The target is an archaeal protein annotated as "transcription regulator PadR N-terminal domain-containing protein".

Target sequence: MDNLSIKILKHLKKHENEDTYQIIVDLGFSAKTGGKIRYRLRKLEVEKYIKKSGKLSGGYGKSKRFFIWNITQKGRNILKK

Starting antibody Fv, numbered sequentially along each chain: VH: QVQLVQSGAEVKKPGSSVKVSCKASGGDFSNRVISWVRQAPGQGLEWMGSILPVFGDTNYAQKFQGRVTITADESTSTAYMELSSLRSEDTAVYYCARIRTHAMAHWGQGTLVTVSS VL: DIQMTQSPSSVSASVGDRVTITCRASQGIDQGLNWYQQKPGKAPKLLIYAASFLQSGVPSRFSGSGSGTDFTLTISSLQPEDFATYYCQQTRLPPTFGQGTKVEIK

This is the structural model for those sequences.
Amino acid sequence: MDNLSIKILKHLKKHENEDTYQIIVDLGFSAKTGGKIRYRLRKLEVEKYIKKSGKLSGGYGKSKRFFIWNITQKGRNILKK
Amino acid sequence: QVQLVQSGAEVKKPGSSVKVSCKASGGDFSNRVISWVRQAPGQGLEWMGSILPVFGDTNYAQKFQGRVTITADESTSTAYMELSSLRSEDTAVYYCARIRTHAMAHWGQGTLVTVSS
Amino acid sequence: DIQMTQSPSSVSASVGDRVTITCRASQGIDQGLNWYQQKPGKAPKLLIYAASFLQSGVPSRFSGSGSGTDFTLTISSLQPEDFATYYCQQTRLPPTFGQGTKVEIK
Repeated sequence: MDNLSIKILKHLKKHENEDTYQIIVDLGFSAKTGGKIRYRLRKLEVEKYIKKSGKLSGGYGKSKRFFIWNITQKGRNILKK
Repeated sequence: QVQLVQSGAEVKKPGSSVKVSCKASGGDFSNRVISWVRQAPGQGLEWMGSILPVFGDTNYAQKFQGRVTITADESTSTAYMELSSLRSEDTAVYYCARIRTHAMAHWGQGTLVTVSS
Repeated sequence: DIQMTQSPSSVSASVGDRVTITCRASQGIDQGLNWYQQKPGKAPKLLIYAASFLQSGVPSRFSGSGSGTDFTLTISSLQPEDFATYYCQQTRLPPTFGQGTKVEIK
């Protein structure tokens, strides 16, 4: 598991019900460079380390949809060493 | 714990300006949107605008466009809202609020601005 | 802009009653709706975010439901400290609030 995936999982372990845009900003990306985060979130979801917990339309001055994310038990387990 | 502490009440004359401060503590200031909401006596809540401090990105309600300026100082963790060309209809309590998951999760105590001749 | 219409405008209820407040959006907003409580002389307090998530520290007698255009806040058993005005708020730009629902003790 790469460093960015670990950062996302640690962030979601600390911040429940977090939306995509807030994750992008908190990890130091801009709206323009946030594609890396969006791609990684989808990969982590496919692997069942995270799940969608809701959907927001617009917000933060944009018309884009923002999913609400939470870490799964599988995601919590992989952070344990 | 996130706390937002606003500047004190002000009495202003029509045509003047007011600048309300909102000092944040207990969390990330730069990476959280700060919104400004006002409430006239006996009335509901009205969104005025917002800022994301890390980028300086602002959004203003069209009603206040040209009269409102929202700024942030990351070094002091303080947001500011300045409203110019004050009218009696601008008499209200002005709140700052910190956004989380698109919700105003933490609110300042409010600042009463009274505009009278 | 998206208009939010709350009903009722006010409700008179007794301690222990179930109170239901509704909010309707003029267009679909998915789950982008928040509920706030405000007592006289105080700032609003977030109760429910994203239609149905309970904010930390808010009693479990408060619940929210809905998606799209129709939303409900429910207080399952009204307590003396619940007398307040309640506002819904949609999260798209520009954010807009319902006109408020005043809950009064009978």

All structures and binding effects here are computed estimates that only experiments could confirm.

## Light A50M

Light A50, in CDR-L2, just grazes target L56 and I68. Does A50M push affinity up or down?

Down, the prediction says. Methionine settles against both residues, but heavy T101 loses target I68, and light D30 and Q31 lose packing with target K55 and G54. The longer side chain probably crowds its neighbors.

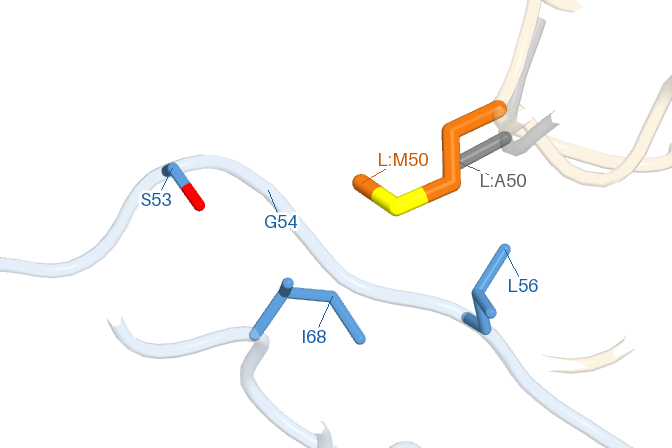
Light A50M beside target L56 and I68, with the old side chain gray, the new one orange and target residues blue. Here and below, any dashes link polar atoms that lie close in one sampled model; the text counts only contacts that most of the models share.

## Light L93F

Light L93, in CDR-L3, skims target G61. What does L93F do to affinity?

It leaves predicted affinity about unchanged. The ring rests against G61, and heavy H102 gains a hydrogen bond to the target's G58 backbone. There seems to be room here but little reward, and the swap is not kept.

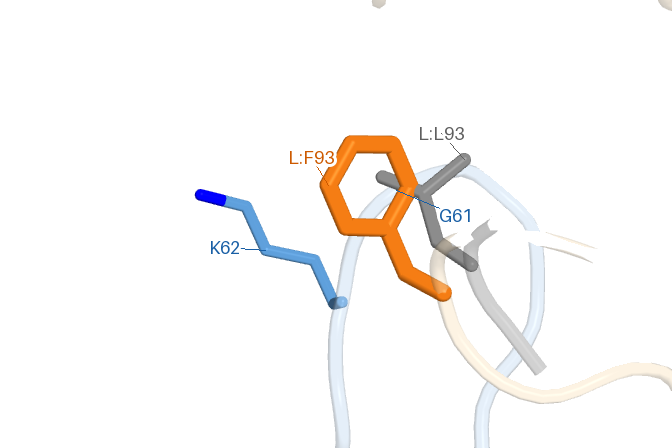
Light L93F near target G61 and K62.

## Heavy N31F/L52Y with light G32A/R92Y

Heavy N31 meets target V25 and makes a backbone hydrogen bond with Q22, while heavy L52 leans on target Y21. Light G32 brushes target K55 and L56, and light R92 hydrogen-bonds to target S57. Would you rate heavy N31F/L52Y with light G32A/R92Y positive, negative or null?

Strongly negative, most likely. No reliable binding pose emerges. Three new aromatic rings may be too much to accommodate, but no single swap can be blamed.

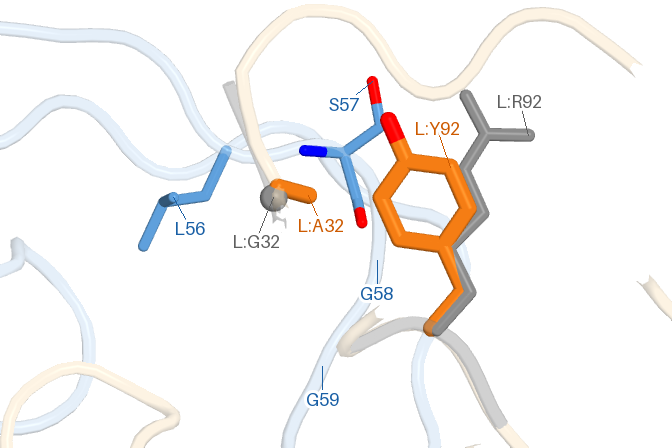
Light G32A/R92Y, overlaid on the parent's pose, near target L56 through G59.

## Light F53V

Light F53 lies against target N17 and S53. Does the F53V variant lose affinity?

Yes, a loss is predicted, and the pose becomes uncertain. Valine is still hydrophobic but probably too short to span these two target residues.

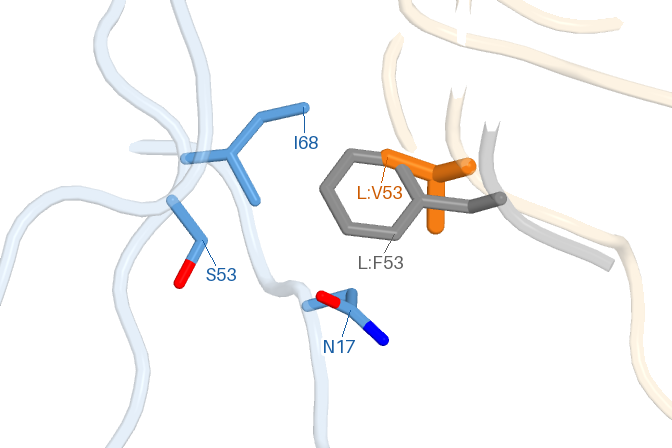
Light F53V with target N17, S53 and I68.

## Light T91L

Light T91 sits at the fringe of target S57 and G59. What is the effect of T91L?

Negative, as modelled. Leucine reaches target L56, and heavy R100 and H102 pick up contacts, while light Q31 loses target G54. These changes do not readily explain the drop, so the starting design remains the parent sequence.

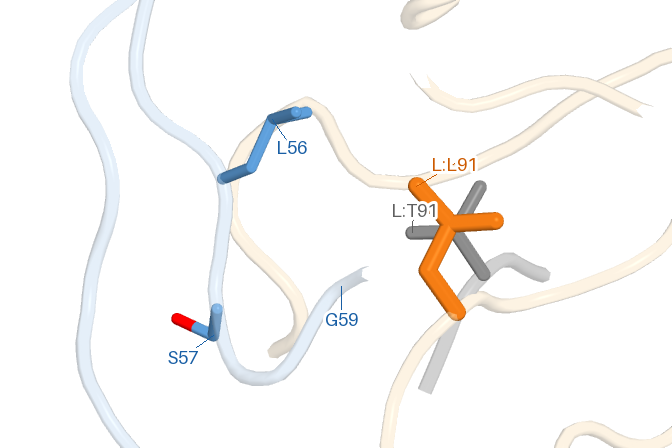
Light T91L beside target L56, S57 and G59.

## Heavy I99P/T101D with light Q31F/A50G

In CDR-H3, heavy I99 contacts target Y60, and heavy T101 touches target I68 and hydrogen-bonds to the N17 backbone. Light Q31 hydrogen-bonds to the target's K55 backbone, and light A50 grazes target L56 and I68. Which way do heavy I99P/T101D and light Q31F/A50G move affinity?

Far down, by the prediction, with no trustworthy pose. Proline could distort the loop, aspartate would sit near the target's acidic E16, E18 and D19, and phenylalanine cannot make glutamine's side-chain hydrogen bond. Any of these could contribute.

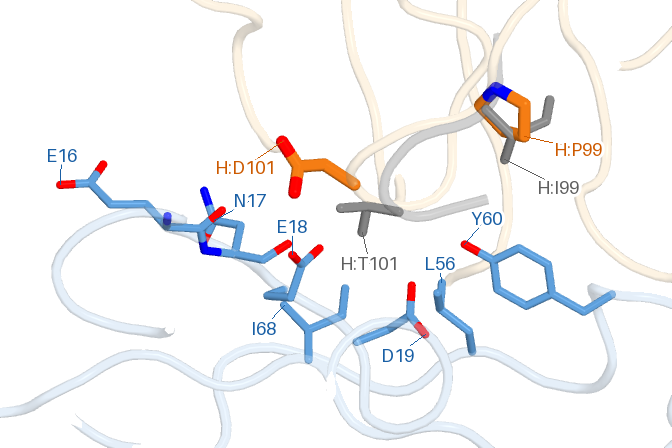
Heavy I99P/T101D, overlaid on the parent's pose, near target E16 through D19, Y60 and I68.

## Heavy F55S with light I29L/G32W/R92H

Heavy F55 rests on target S30. Light I29 and G32 lightly brush the target's K55 to S57 stretch, where light R92 bonds to S57. Can you tell what heavy F55S with light I29L/G32W/R92H does to affinity?

It lowers predicted affinity sharply, and the complex cannot be placed with confidence. Losing the ring at heavy 55 and forcing tryptophan into a glycine's space are both plausible causes.

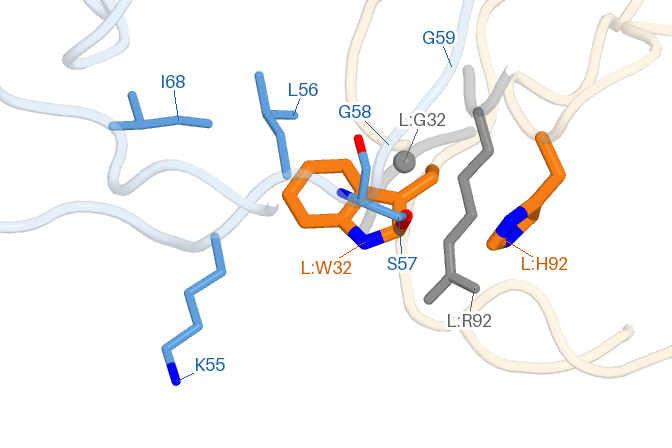
Light G32W/R92H near target K55 through G59 and I68.

## Light D30R

Light D30, in CDR-L1, lies along target K55 and hydrogen-bonds to S57. Is D30R positive, negative or null for affinity?

Negative, most likely, and the modelled pose is unreliable. With target K55 and R65 nearby, reversing the charge probably turns attraction into repulsion.

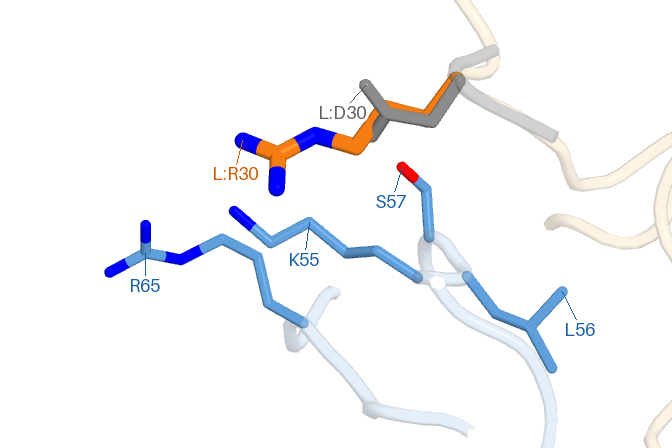
Light D30R facing target K55, S57 and R65.

## Heavy H102M

Heavy H102 nestles among target L56, G59, Y60 and F66. Does the H102M variant give up affinity?

No, it is predicted to gain. Methionine keeps those contacts, adds target S57 and G58, and makes a backbone hydrogen bond with Y60. A flexible, nonpolar chain probably fits this hydrophobic nook better than a polar ring. Elsewhere, heavy F55 shifts toward target A31 and K32. This variant becomes the parent sequence.

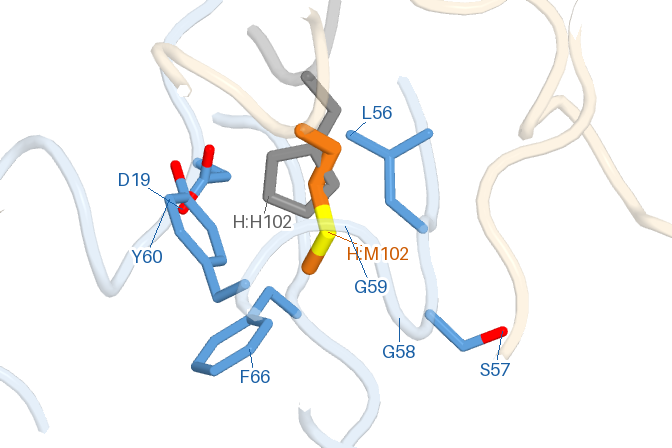
Heavy H102M among target L56 through Y60 and F66.

## Heavy R100N

In the new parent, heavy R100 forms salt bridges with target E18 and D26 and touches Q22. What is the effect of R100N?

Neutral, in the prediction. Asparagine only skims target Q22 and Y60, while heavy R32 regains contact with Q22. The bridges may be worth little because water competes for surface charges. The parent keeps its arginine.

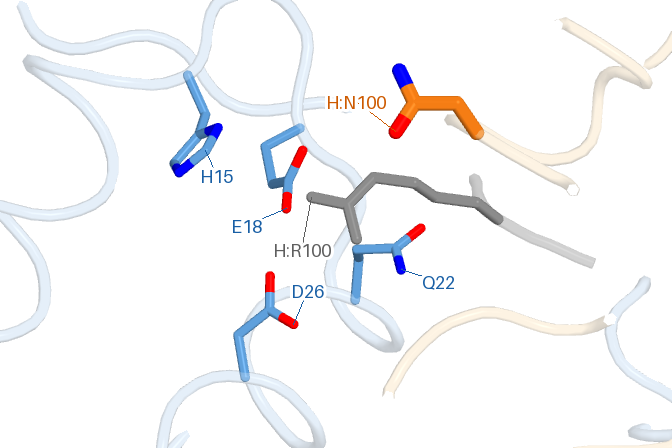
Heavy R100N near target E18, Q22 and D26.

## Light T91E

Light T91 now hydrogen-bonds to the target backbone at S57 and G59. Would you expect T91E to send affinity up or down?

Neither direction, the prediction suggests. Glutamate keeps a bond to the S57 backbone and reaches L56, and the pose shifts. Since glutamate is tolerated, size alone seems unlikely to explain leucine's earlier result. The swap is not carried forward.

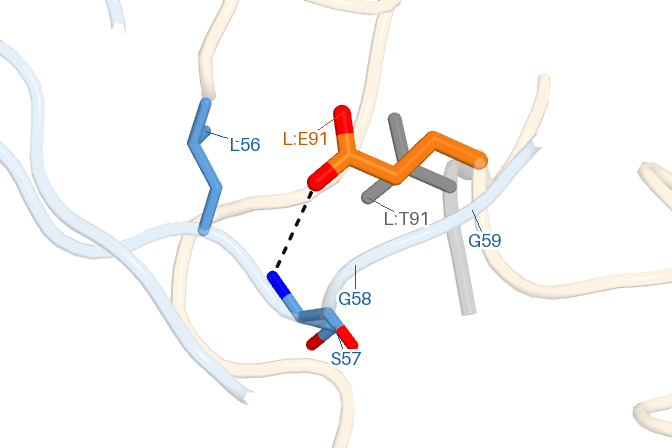
Light T91E beside target L56 through G59.

## Heavy F55W

Heavy F55, in CDR-H2, currently contacts target A31 and K32. What happens to affinity with F55W?

Predicted affinity rises. Tryptophan spreads across target Y21, I24 and V25 on a helix, and S30 and A31 in the following loop. The broader ring likely buries more of this largely hydrophobic patch, and the gain comes even as heavy R100 loses its bridge to target D26. F55W joins H102M in the parent sequence.

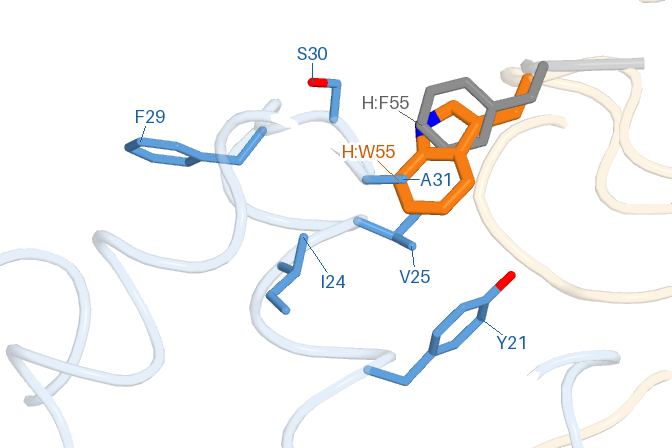
Heavy F55W, with the old binder overlaid on the new pose, near target Y21, I24, V25, S30 and A31.

## Heavy W55F/I99E with light Q31L/T91V

Heavy W55 covers that helix patch, and heavy I99 meets target Y60. Light Q31 bonds to the target's K55 backbone, and light T91 grazes target S57 through G59. How would you rate heavy W55F/I99E with light Q31L/T91V: positive, negative or null?

Very negative, most likely. Phenylalanine retreats to target A31 and K32, glutamate hardly reaches Y60, and leucine loses the bonds to K55. Valine stays as peripheral as threonine. The first three changes probably add up, though their shares are unknown.

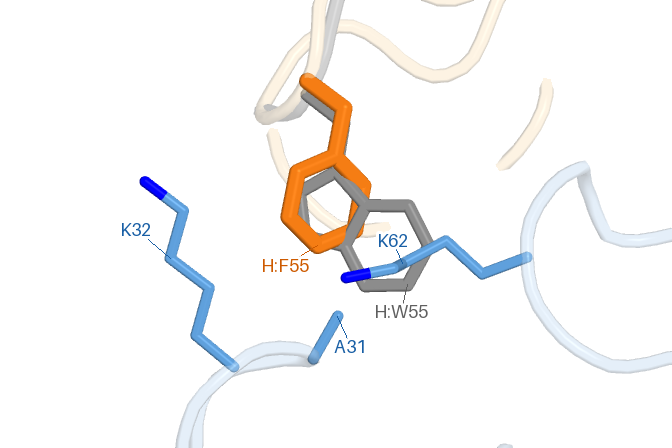
Heavy W55F, with the old binder overlaid on the new pose, near target A31, K32 and K62.

## Heavy L52V/N59F with light D30G/F53S

Heavy L52 contacts target Y21 and V25, and heavy N59 skims target Y60 and G61. Light D30 now has a salt bridge to target R65, and light F53 spans target N17, S53 and I68. Do heavy L52V/N59F and light D30G/F53S cost affinity?

Yes, a large loss is predicted, with no dependable pose. Three contacting side chains shrink at once, which probably strips away both packing and charge pairing.

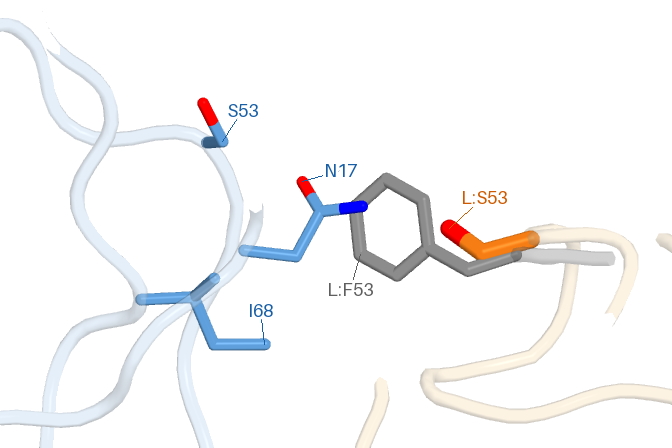
Light F53S, overlaid on the parent's pose, near target N17, S53 and I68.

## Light F53K/T91V/R92A/L93F

Light F53 spans target N17, S53 and I68. Light T91 grazes target S57 through G59, light R92 touches target S57, and light L93 meets target G61. How does F53K/T91V/R92A/L93F affect binding?

Positive, as computed. Lysine keeps contact with N17 and I68 and adds a hydrogen bond to the S53 backbone, suggesting that reach matters more here than aromaticity. Valine and alanine only brush the target loop, and phenylalanine stays on G61. Dropping arginine might ease repulsion from this basic region, but no swap can be credited alone. All four enter the parent sequence.

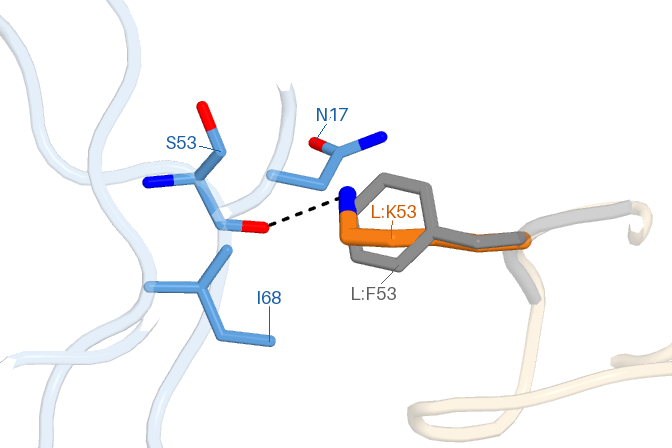
Light F53K with target N17, S53 and I68.

## Heavy W55F with light Q31N/K53F/A92E

Heavy W55 covers its patch and now hydrogen-bonds to the target's F29 backbone. Light Q31 and K53 bond to the target backbone at K55 and S53, and light A92 skims target S57 through G59. Does heavy W55F with light Q31N/K53F/A92E take affinity up or down?

Steeply down, in the prediction, and no convincing pose is found. Neither phenylalanine can donate the hydrogen bond its predecessor made, and asparagine may fall short of K55. The individual effects cannot be separated.

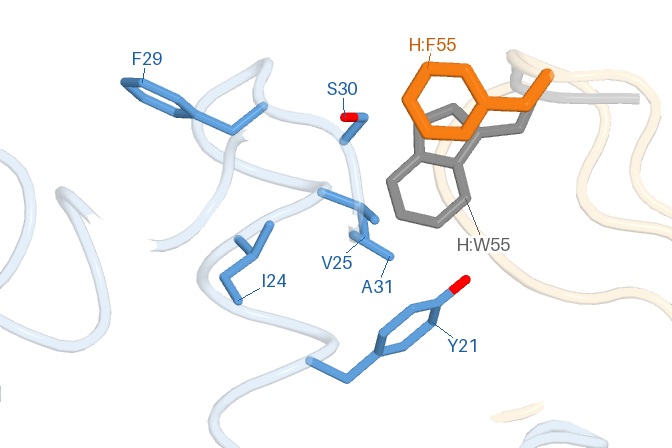
Heavy W55F near target Y21, I24, V25 and F29 through A31.

## What this target wants

The best design carries heavy F55W/H102M and light F53K/T91V/R92A/L93F. It is predicted to bind far better than the start, with a confidently modelled interface.

Final sequence: VH: QVQLVQSGAEVKKPGSSVKVSCKASGGDFSNRVISWVRQAPGQGLEWMGSILPVWGDTNYAQKFQGRVTITADESTSTAYMELSSLRSEDTAVYYCARIRTMAMAHWGQGTLVTVSS VL: DIQMTQSPSSVSASVGDRVTITCRASQGIDQGLNWYQQKPGKAPKLLIYAASKLQSGVPSRFSGSGSGTDFTLTISSLQPEDFATYYCQQVAFPPTFGQGTKVEIK

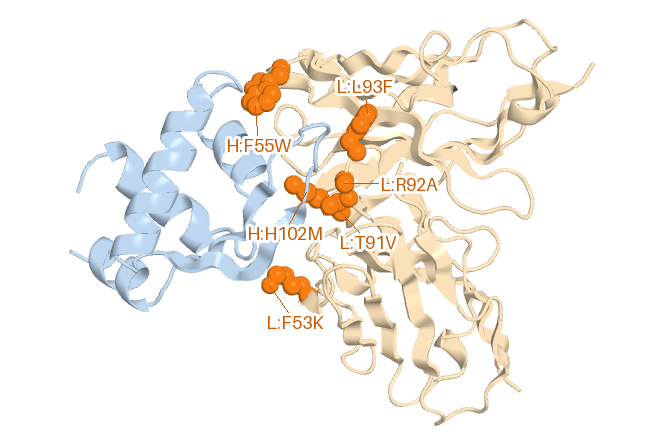
The final complex, with the target pale blue, the binder pale orange and side chains that differ from the start as orange spheres.

The predictions favor two hydrophobic anchors, each supported by a single swap: tryptophan at heavy 55 over target Y21, I24 and V25, and methionine at heavy 102 among target L56, Y60 and F66. Heavy V33, L52 and I99 add nonpolar packing around target Y21 and Y60.

On the light chain, they favor an acidic residue at 30 near target K55 and R65, and a long side chain at 53 reaching target N17 and I68. Light Q31 and heavy T101 hydrogen-bond to the target backbone and look worth keeping, though they were only changed in combinations. The salt bridges of heavy R100 appear dispensable.

The swaps to avoid are arginine at light 30, a short residue at light 53, methionine at light 50 and leucine at light 91. The last two make new contacts yet lower predicted affinity, so extra contact alone is a poor guide against this target.